Client: My target is a glutathione S-transferase from Pseudomonadota, and my binder is an antibody Fv.

Target: MITFYTYPGPNSRKAQIMLEESGEAYETRTVDITKGEQFDPAYLRISPNNKIPAIVDHTPSGDVPVFETAAILIYLAEKTRRLLPAAGPGRIDVMAWLVWGTGGVGGTLPQLHHYADLPERVPGTVERFATEAVRLFNVLERRLKDREYICGDYSIADIPTFCSAAGWLGRVRELSDGKLGETPAIDRWLKAVASRPAVKRVG

Starting design: VH: QVQLVQSGAEVKKPGASVKVSCKASGYVDIFSSVHWVRQAPGQGLEWMGRISILIGYTKYAPRLQDRVTMTRDTSTSTVYMELSSLRSEDTAVYYCARGQGEEPMAYWGQGTTVTVSS VL: DVVMTQSPLSLPVTLGQPASISCKSSQSLLDLWGNNLLHWFQQRPGQSPRRLIYKASNRASGVPDRFSGSGSGTDFTLKISRVEAEDVGVYYCMQSFYEPLTFGQGTRLEIK

A model of the two together, with the target as the first chain:
């Protein structure tokens, strides 16, 4: 049984989709980041980076805490032998695109959102992050032209980037003054991932 | 090196309860669980349940789940096992065993003899 | 419940000779990471159990190298390459893959 430590937001959605894909029994515990609960000493022992989400897997051999969205996805994929090849170049391909999605896309879009929403724009910031966001989505569009999912078969590489693209593709197009053109491969892929039962259950 | 020290021997009547303590000293892995295992005279080992140190998650053996309660006090590094509605067949030595890393029962207490007699 | 069956239940051994204890599980103990969740304990006369082998083949800290474990899935073996006087006691296997955790019946090792 898994305890899922969360607060409503895009990073928690990524982990929750994987929990639903894994079929693992879990219960949710709220860590209210608006009240600073992520700094409670008990939570810091699970997530030393003082962020949500995190999980604890209550195994007979002991509790296994996992923090970082990518690590949570890897842990669950390995435990269930689902959505990550066990070995070989295919496994490394999935891990590369997973890290690209959590570090690249997931690192860029929150910054773009932050600076775009400031009461007064800081010169150069929105342009910098919008240019990088356009580059990243163009990489994704090219990758998906001849693939149903990022690594061919549906994998943990799809989940974080799906959450980011589903929430932000349109706003990137707006904030880049249309420099991000049409993305028919991303559009098809978004529809395919969104139609999955596990994704629908998370909403 | 972790050492586990349990509370002393107990003599109880049928229908009573007993609460056994298990105190850890030395380095304690906060991700470990404490298991309770009992051994009736001349018999083998029977797992009773476990408690997570981190959040107090418990799992009990189905045969005992209506009568056993495990709690922990993190400030004193102590775990408790309480067995209620005692019967003569509950006469046993009760051990706590604490996990370390990938070992579920790396360290064992000295045992607590519980005798149930009328 | 997973049944753990040890054989023999009584094992008289001449000092300095090898000993071998079998443990069979009614269910596979091989997890999805390739670990066998099977463990061995020693209980000397009048003492608490103590760790010997974890995950089928890993010697616990402080355990002499004359002890070794092997096997996978449902069939496991504990071996002592050269029995010493302090090895007298009862040896238990235990599985931690399914709850409730279950022990074998024990194997009493004695010097003849």
């Amino acid at each position: 049984m898994i305890t899922f430590y969360t607060y409503p937001g895009p990073n928690s959605r990524k982990a929750q989709i994987m929990l639903e894909e894994s079929g693992e029994a879990y219960e949710t515990r709220t860590v209210d980041i608006t009240k600073g609960e992520q700094f409670d000493p008990a939570y810091l022992r699970i997530s030393p980076n003082n962020k949500i989400p995190a999980i604890v897997d209550h195994t007979p051999s002991g509790d296994v805490p996992v923090f970082e969205t990518a690590a949570i996805l890897i842990y669950l994929a390995e435990k269930t032998r689902r959505l990550l090849p066990a070995a070989g170049p295919g496994r490394i391909d999935v891990m590369a695109w997973l890290v690209w999605g959590t570090g690249g896309v997931g690192g860029t879009l929150p910054q773009l959102h932050h600076y775009a929403d400031l009461p007064e724009r800081v010169p150069g910031t929105v342009e910098r992050f919008a240019t990088e966001a356009v580059r990243l989505f163009n990489v994704l569009e090219r990758r998906l032209k001849d693939r149903e999912y990022i690594c061919g078969d549906y994998s943990i590489a799809d989940i974080p980037t799906f959450c980011s693209a589903a929430g932000w593709l349109g706003r990137v197009r707006e904030l880049s003054d249309g420099k991000l053109g049409e993305t028919p491969a991303i559009d098809r892929w978004l529809k395919a991932v969104a139609s999955r039962p596990a994704v629908k259950r998370v909403g | 090196q972790v050492q586990l020290v349990q509370s002393g021997a107990e003599v109880k009547k049928p229908g009573a309860s007993v609460k056994v303590s298990c105190k850890a000293s030395g380095y304690v892995d906060i991700f470990s669980s404490v298991h309770w295992v009992r051994q009736a005279p001349g018999q083998g080992l029977e797992w009773m349940g476990r408690i997570s140190i981190l959040i107090g998650y418990t799992k009990y053996a189905p045969r005992l789940q209506d009568r056993v309660t495990m709690t922990r006090d993190t400030s004193t590094s102590t775990v408790y096992m309480e067995l209620s509605s005692l019967r003569s067949e509950d006469t046993a030595v009760y051990y706590c065993a604490r996990g370390q890393g990938e070992e579920p029962m790396a360290y064992w207490g000295q045992g607590t003899t519980v005798t149930v007699s009328s | 419940d997973v049944v753990m069956t040890q054989s023999p239940l009584s094992l008289p051994v001449t000092l300095g000779q090898p000993a071998s204890i079998s443990c069979k599980s009614s269910q596979s103990l091989l997890d999805l990471w390739g670990n066998n969740l099977l463990h061995w304990f020693q209980q000397r006369p009048g003492q608490s159990p103590r760790r010997l082998i974890y995950k089928a083949s890993n010697r616990a800290s402080g355990v002499p190298d004359r002890f070794s474990g092997s096997g996978s899935g449902t069939d496991f073996t504990l071996k002592i390459s050269r029995v010493e006087a302090e090895d007298v006691g009862v040896y238990y296997c235990m599985q931690s893959f399914y709850e409730p955790l279950t022990f074998g019946q024990g194997t009493r090792l004695e010097i003849k």

Where does the antibody sit?

Consultant: Over the target's loop at Pro60 and Ser61, the flanking strands carrying His58 and Asp63, and helices around Ile46 and Lys79. Numbering is sequential along each chain. However plausible, the structures and binding effects here are all computed, not measured.

Client: Can you tell me whether light Glu99Asp damages the interface?

Consultant: No, it likely benefits binding. Both acids, in CDR-L3, rest against the target's Pro60. With the shorter one, light Ser96 gains a backbone hydrogen bond to target Ser61 and light Leu101 meets Pro60, while heavy His35 and Arg50 lose contacts around that loop. The loop may be settling toward the light chain. This mutant becomes the parent, the design that further changes build on.

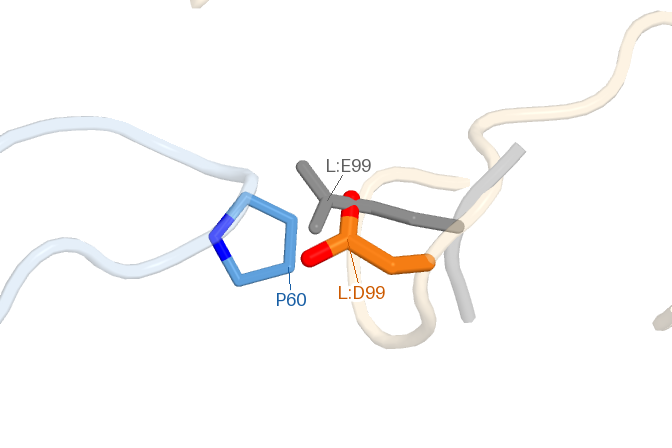
Light Glu99Asp beside target Pro60, with the old side chain gray, the new one orange and the target blue. Dashes in these pictures mark polar contacts in a single prediction; the text follows the consensus of the predictions, so the two can differ.

Client: Heavy Arg50Glu: keep or toss, binding-wise?

Consultant: Toss; predicted binding worsens sharply. In the parent, this CDR-H2 arginine hydrogen-bonds to the backbone of target His58. Glutamate cannot donate that bond and reverses the charge. The mutant has no reliable bound model, so that explanation is only an inference.

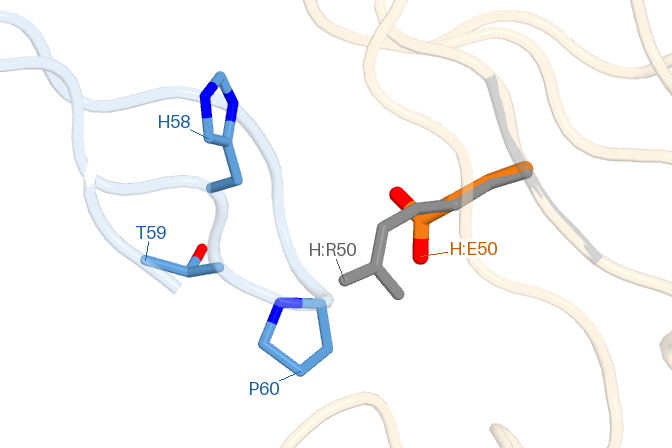
Heavy Arg50Glu laid onto the parent's pose, near target His58, Thr59 and Pro60.

Client: What is the expected binding outcome of heavy Leu54Ile?

Consultant: Probably unchanged binding. Either side chain, in CDR-H2, lies against the target's Ile46, so moving the branch seems to preserve the same hydrophobic contact. The parent keeps leucine.

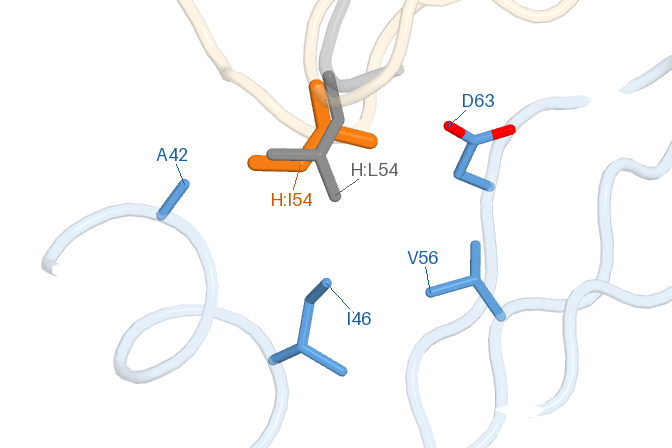
Heavy Leu54Ile with target Ala42, Ile46, Val56 and Asp63.

Client: Quick question: does heavy Asp29Ser make the antibody bind better?

Consultant: No, it is predicted to bind worse. Neither residue at this CDR-H1 position makes a lasting contact with the target, so the contacts don't explain the loss. Aspartate may help shape its own loop, and it stays.

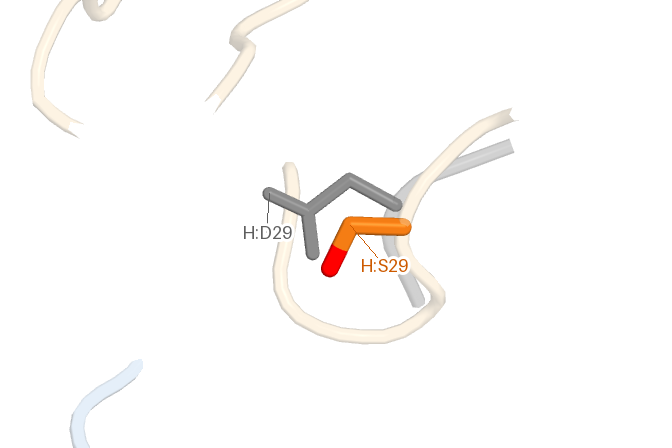
Heavy Asp29Ser, with no target residue near enough to show.

Client: True or false: heavy Phe31Asp would cost the antibody some binding.

Consultant: True, the prediction is a loss. This CDR-H1 phenylalanine presses against target Arg45, Asp63 and Pro65, and shares a backbone-to-backbone hydrogen bond with Asp63. Aspartate only grazes Asp63 and Pro65. Removing the ring and placing one acid near another probably outweighs a new backbone bond between light Ser96 and target Ser61. Phenylalanine stays.

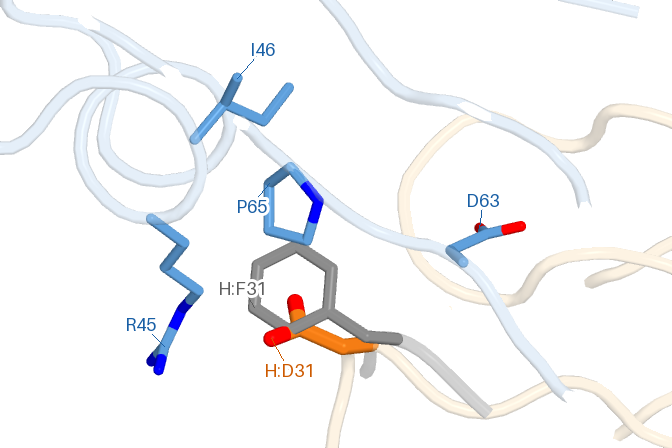
Heavy Phe31Asp among target Arg45, Ile46, Asp63 and Pro65.

Client: Would heavy Arg50Ile be a step backward?

Consultant: Yes, modelled binding worsens greatly. Isoleucine touches target Pro60 but gives up the bond to the His58 backbone. Heavy His35 and Glu102 gain bonds to the target loop, while light Trp33 and Ser96 lose theirs to target Glu78 and Ser61. With both an acid and a hydrophobe faring badly, arginine's long reach as a donor looks important, and the parent retains it.

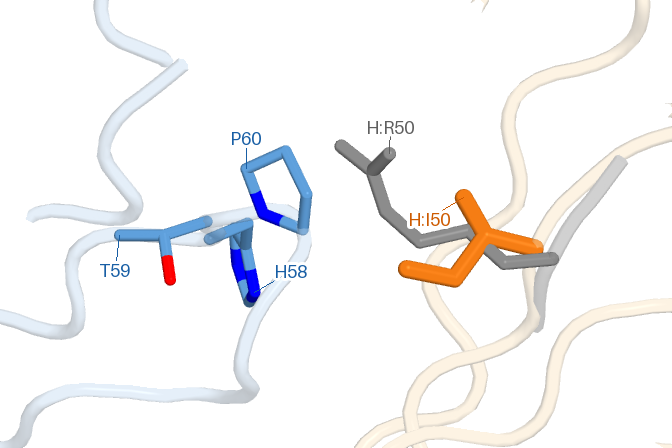
Heavy Arg50Ile beside target His58, Thr59 and Pro60.

Client: Can you tell me whether heavy Tyr57Thr harms the interface?

Consultant: Yes, binding likely suffers badly. The CDR-H2 tyrosine covers target Met1 and His58, whereas threonine reaches only His58. Heavy Arg50 also loses its bond to the His58 backbone, which suggests the ring supports that neighbouring contact. The change is dropped.

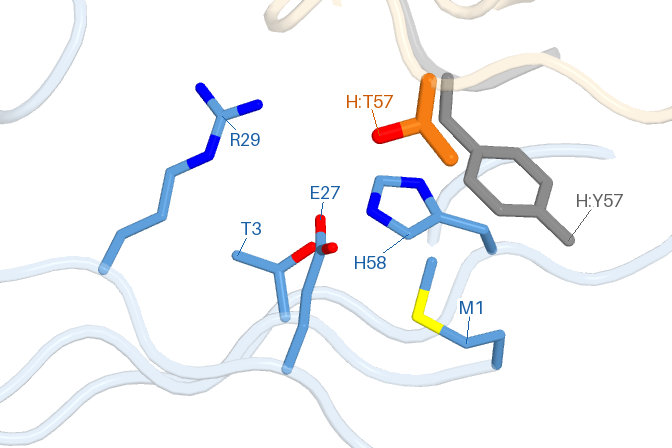
Heavy Tyr57Thr with target Met1, Thr3, Glu27, Arg29 and His58.

Client: Heavy Tyr57Lys: keep or toss?

Consultant: Toss; computed binding worsens. Lysine still lies along target His58 and forms a salt bridge with Glu27, but the Met1 contact goes, as does the bond from light Trp33 to target Glu78. Its length and charge may explain why it costs less than threonine, yet they apparently cannot replace the ring.

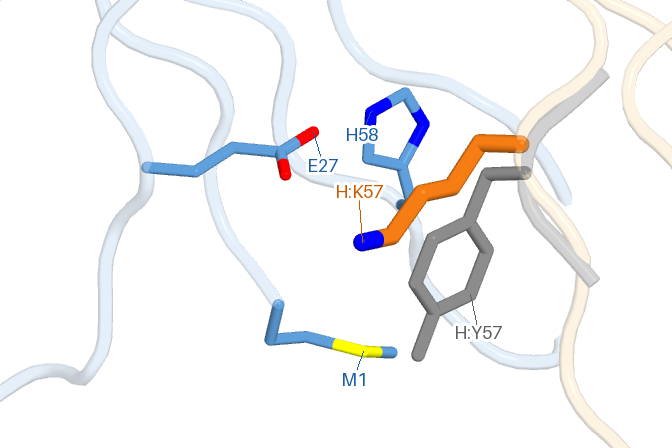
Heavy Tyr57Lys with target Met1, Glu27 and His58.

Client: What should I expect from light Asp99Ile?

Consultant: Probably much diminished binding. Aspartate sits against target Pro60, and the mutant cannot be placed on the target with any certainty, so there are no new contacts to compare. Since both acids are tolerated, this spot may need polarity or may dislike a branch so near the backbone. Aspartate stays.

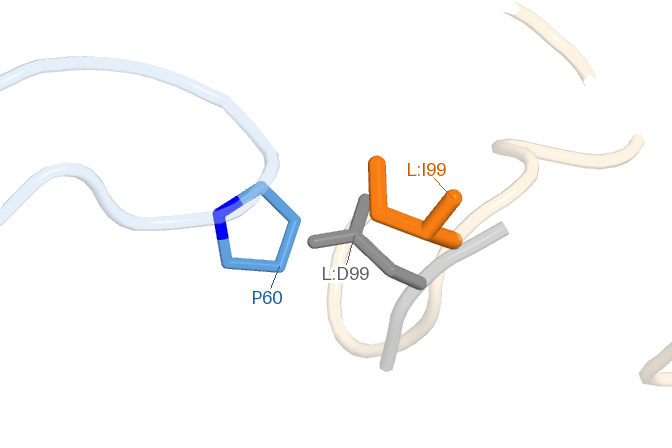
Light Asp99Ile next to target Pro60.

Client: Does heavy Ile55Thr make it bind better?

Consultant: Yes, predicted binding goes up. Isoleucine, in CDR-H2, leans on target Thr3 and His58. Threonine gives up Thr3 but keeps the His58 contact, hydrogen-bonds to that histidine and adds a backbone bond to target Arg29. A hydroxyl in a similar branched shape seems to suit this partly polar surface. This is the new parent.

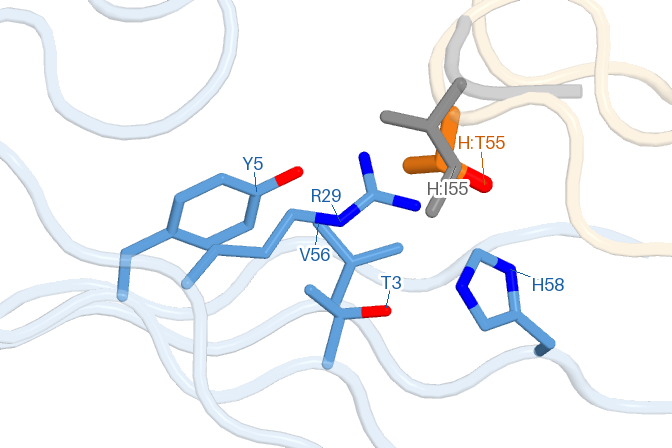
Heavy Ile55Thr among target Thr3, Tyr5, Arg29, Val56 and His58.

Client: True or false: heavy Leu54Ile, on this parent, would cost some binding.

Consultant: False; it is expected to gain. Leucine touches target Ile46, while isoleucine now reaches Ala42 as well, and heavy Phe31 also meets Ile46. The same change is neutral on the earlier parent, which differs only at heavy position 55, so the neighbouring threonine may let it sit differently against the helix. It is carried forward.

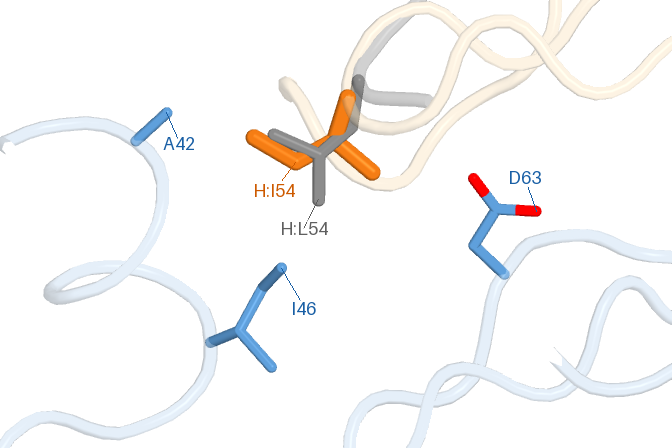
Heavy Leu54Ile with target Ala42, Ile46 and Asp63.

Client: Would light Leu32Ser be a step backward?

Consultant: No, a predicted step forward. Leucine, in CDR-L1, rests on target Lys79 and Arg81. Serine keeps both contacts and hydrogen-bonds to the backbone of Glu78 and Lys79, plausibly satisfying exposed carbonyls at the helix end. Light Asp31 gains a backbone bond to target Arg81, and light Trp33 settles against Glu78. Heavy Phe31 loses touch with target Arg45 and Ile46, and heavy Ile54 with Ala42, apparently an affordable trade. This mutant becomes the parent.

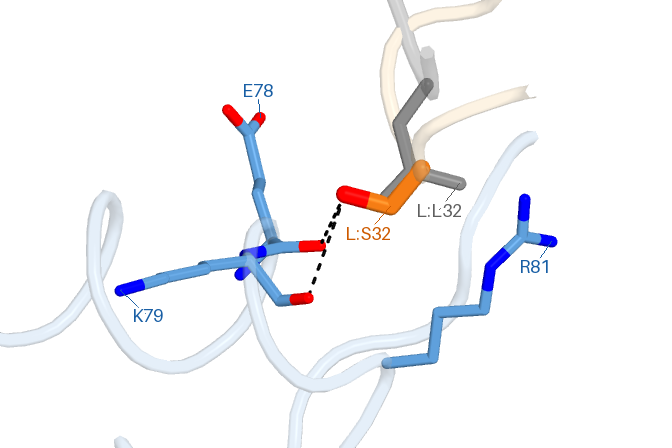
Light Leu32Ser beside target Glu78, Lys79 and Arg81.

Client: Can you tell me whether light Ser32Gln damages the interface?

Consultant: No, binding likely holds. Glutamine still touches target Lys79 and Arg81 and bonds to the Lys79 backbone. The bond to Glu78 goes, along with light Asp31's bond to Arg81, while heavy Phe31 regains target Arg45 and Ile46. These shifts may cancel out. The parent keeps serine.

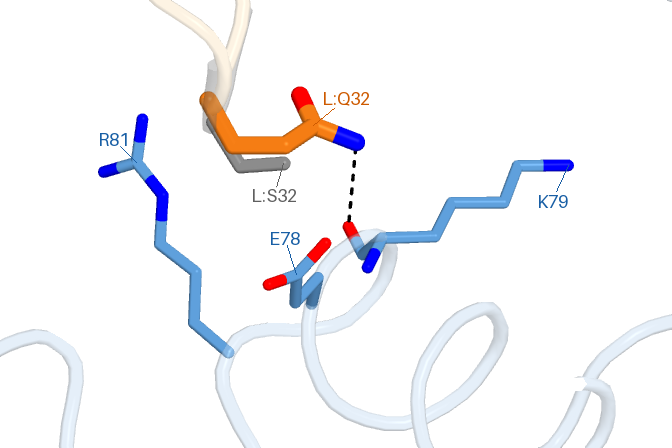
Light Ser32Gln beside target Glu78, Lys79 and Arg81.

Client: Light Tyr98Ile: keep or toss?

Consultant: Either; predicted binding is about the same. Both side chains, in CDR-L3, merely brush target Pro60, so the ring probably contributes little. Heavy Arg50 picks up a bond to the backbone of target Thr59 without evident benefit. Tyrosine stays.

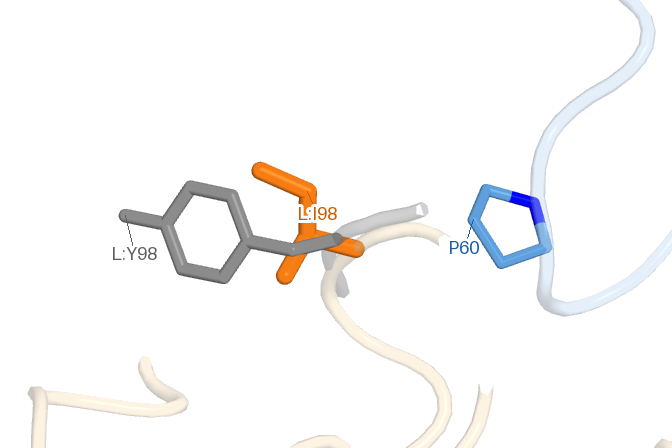
Light Tyr98Ile near target Pro60.

Client: What is the expected outcome of light Ser96Pro?

Consultant: Probably unchanged binding. Both residues, in CDR-L3, nestle against target Pro60 and Ser61 and bond to Ser61 through their own backbone. Proline loses the hydroxyl's bond to Ser61 but adds a backbone-to-backbone one, which may compensate. The parent keeps serine.

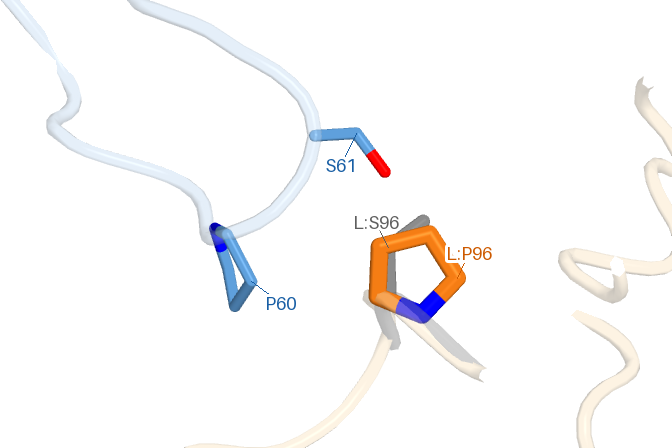
Light Ser96Pro with target Pro60 and Ser61.

Client: Which design comes out best overall?

Consultant: The one carrying heavy Leu54Ile/Ile55Thr and light Leu32Ser/Glu99Asp. It is predicted to bind far better than the start, with a confidently modelled interface.

Final design: VH: QVQLVQSGAEVKKPGASVKVSCKASGYVDIFSSVHWVRQAPGQGLEWMGRISIITGYTKYAPRLQDRVTMTRDTSTSTVYMELSSLRSEDTAVYYCARGQGEEPMAYWGQGTTVTVSS VL: DVVMTQSPLSLPVTLGQPASISCKSSQSLLDSWGNNLLHWFQQRPGQSPRRLIYKASNRASGVPDRFSGSGSGTDFTLKISRVEAEDVGVYYCMQSFYDPLTFGQGTRLEIK

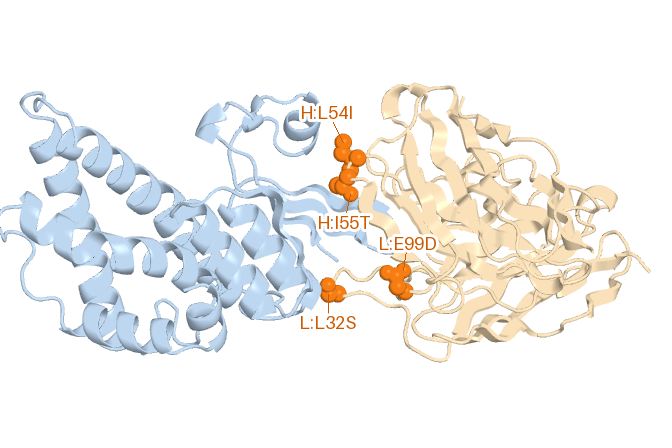
The whole final complex, with the target pale blue, the antibody pale orange and side chains that differ from the start as orange spheres.

Client: So what does this target want from a binder?

Consultant: Around target His58, the predictions favor arginine at heavy 50 to reach the backbone, a small hydroxyl side chain at heavy 55 and tyrosine's ring at heavy 57. They favor phenylalanine at heavy 31 over target Asp63 and Pro65, and a hydrophobe at heavy 54 against target Ile46, preferably isoleucine once heavy Thr55 is present.

In the light chain, they favor a hydrogen-bond donor at 32, serine or glutamine, for the target's helix end, and a short acid at 99 beside target Pro60. Light 96 tolerates proline, and light 98 isoleucine.

They argue most strongly against glutamate or isoleucine at heavy 50, threonine at heavy 57 and isoleucine at light 99. They also disfavor trading the rings at heavy 31 and 57 for the charged residues tried, even with a salt bridge in return, and replacing heavy Asp29 with serine, although it has no steady hold on the target.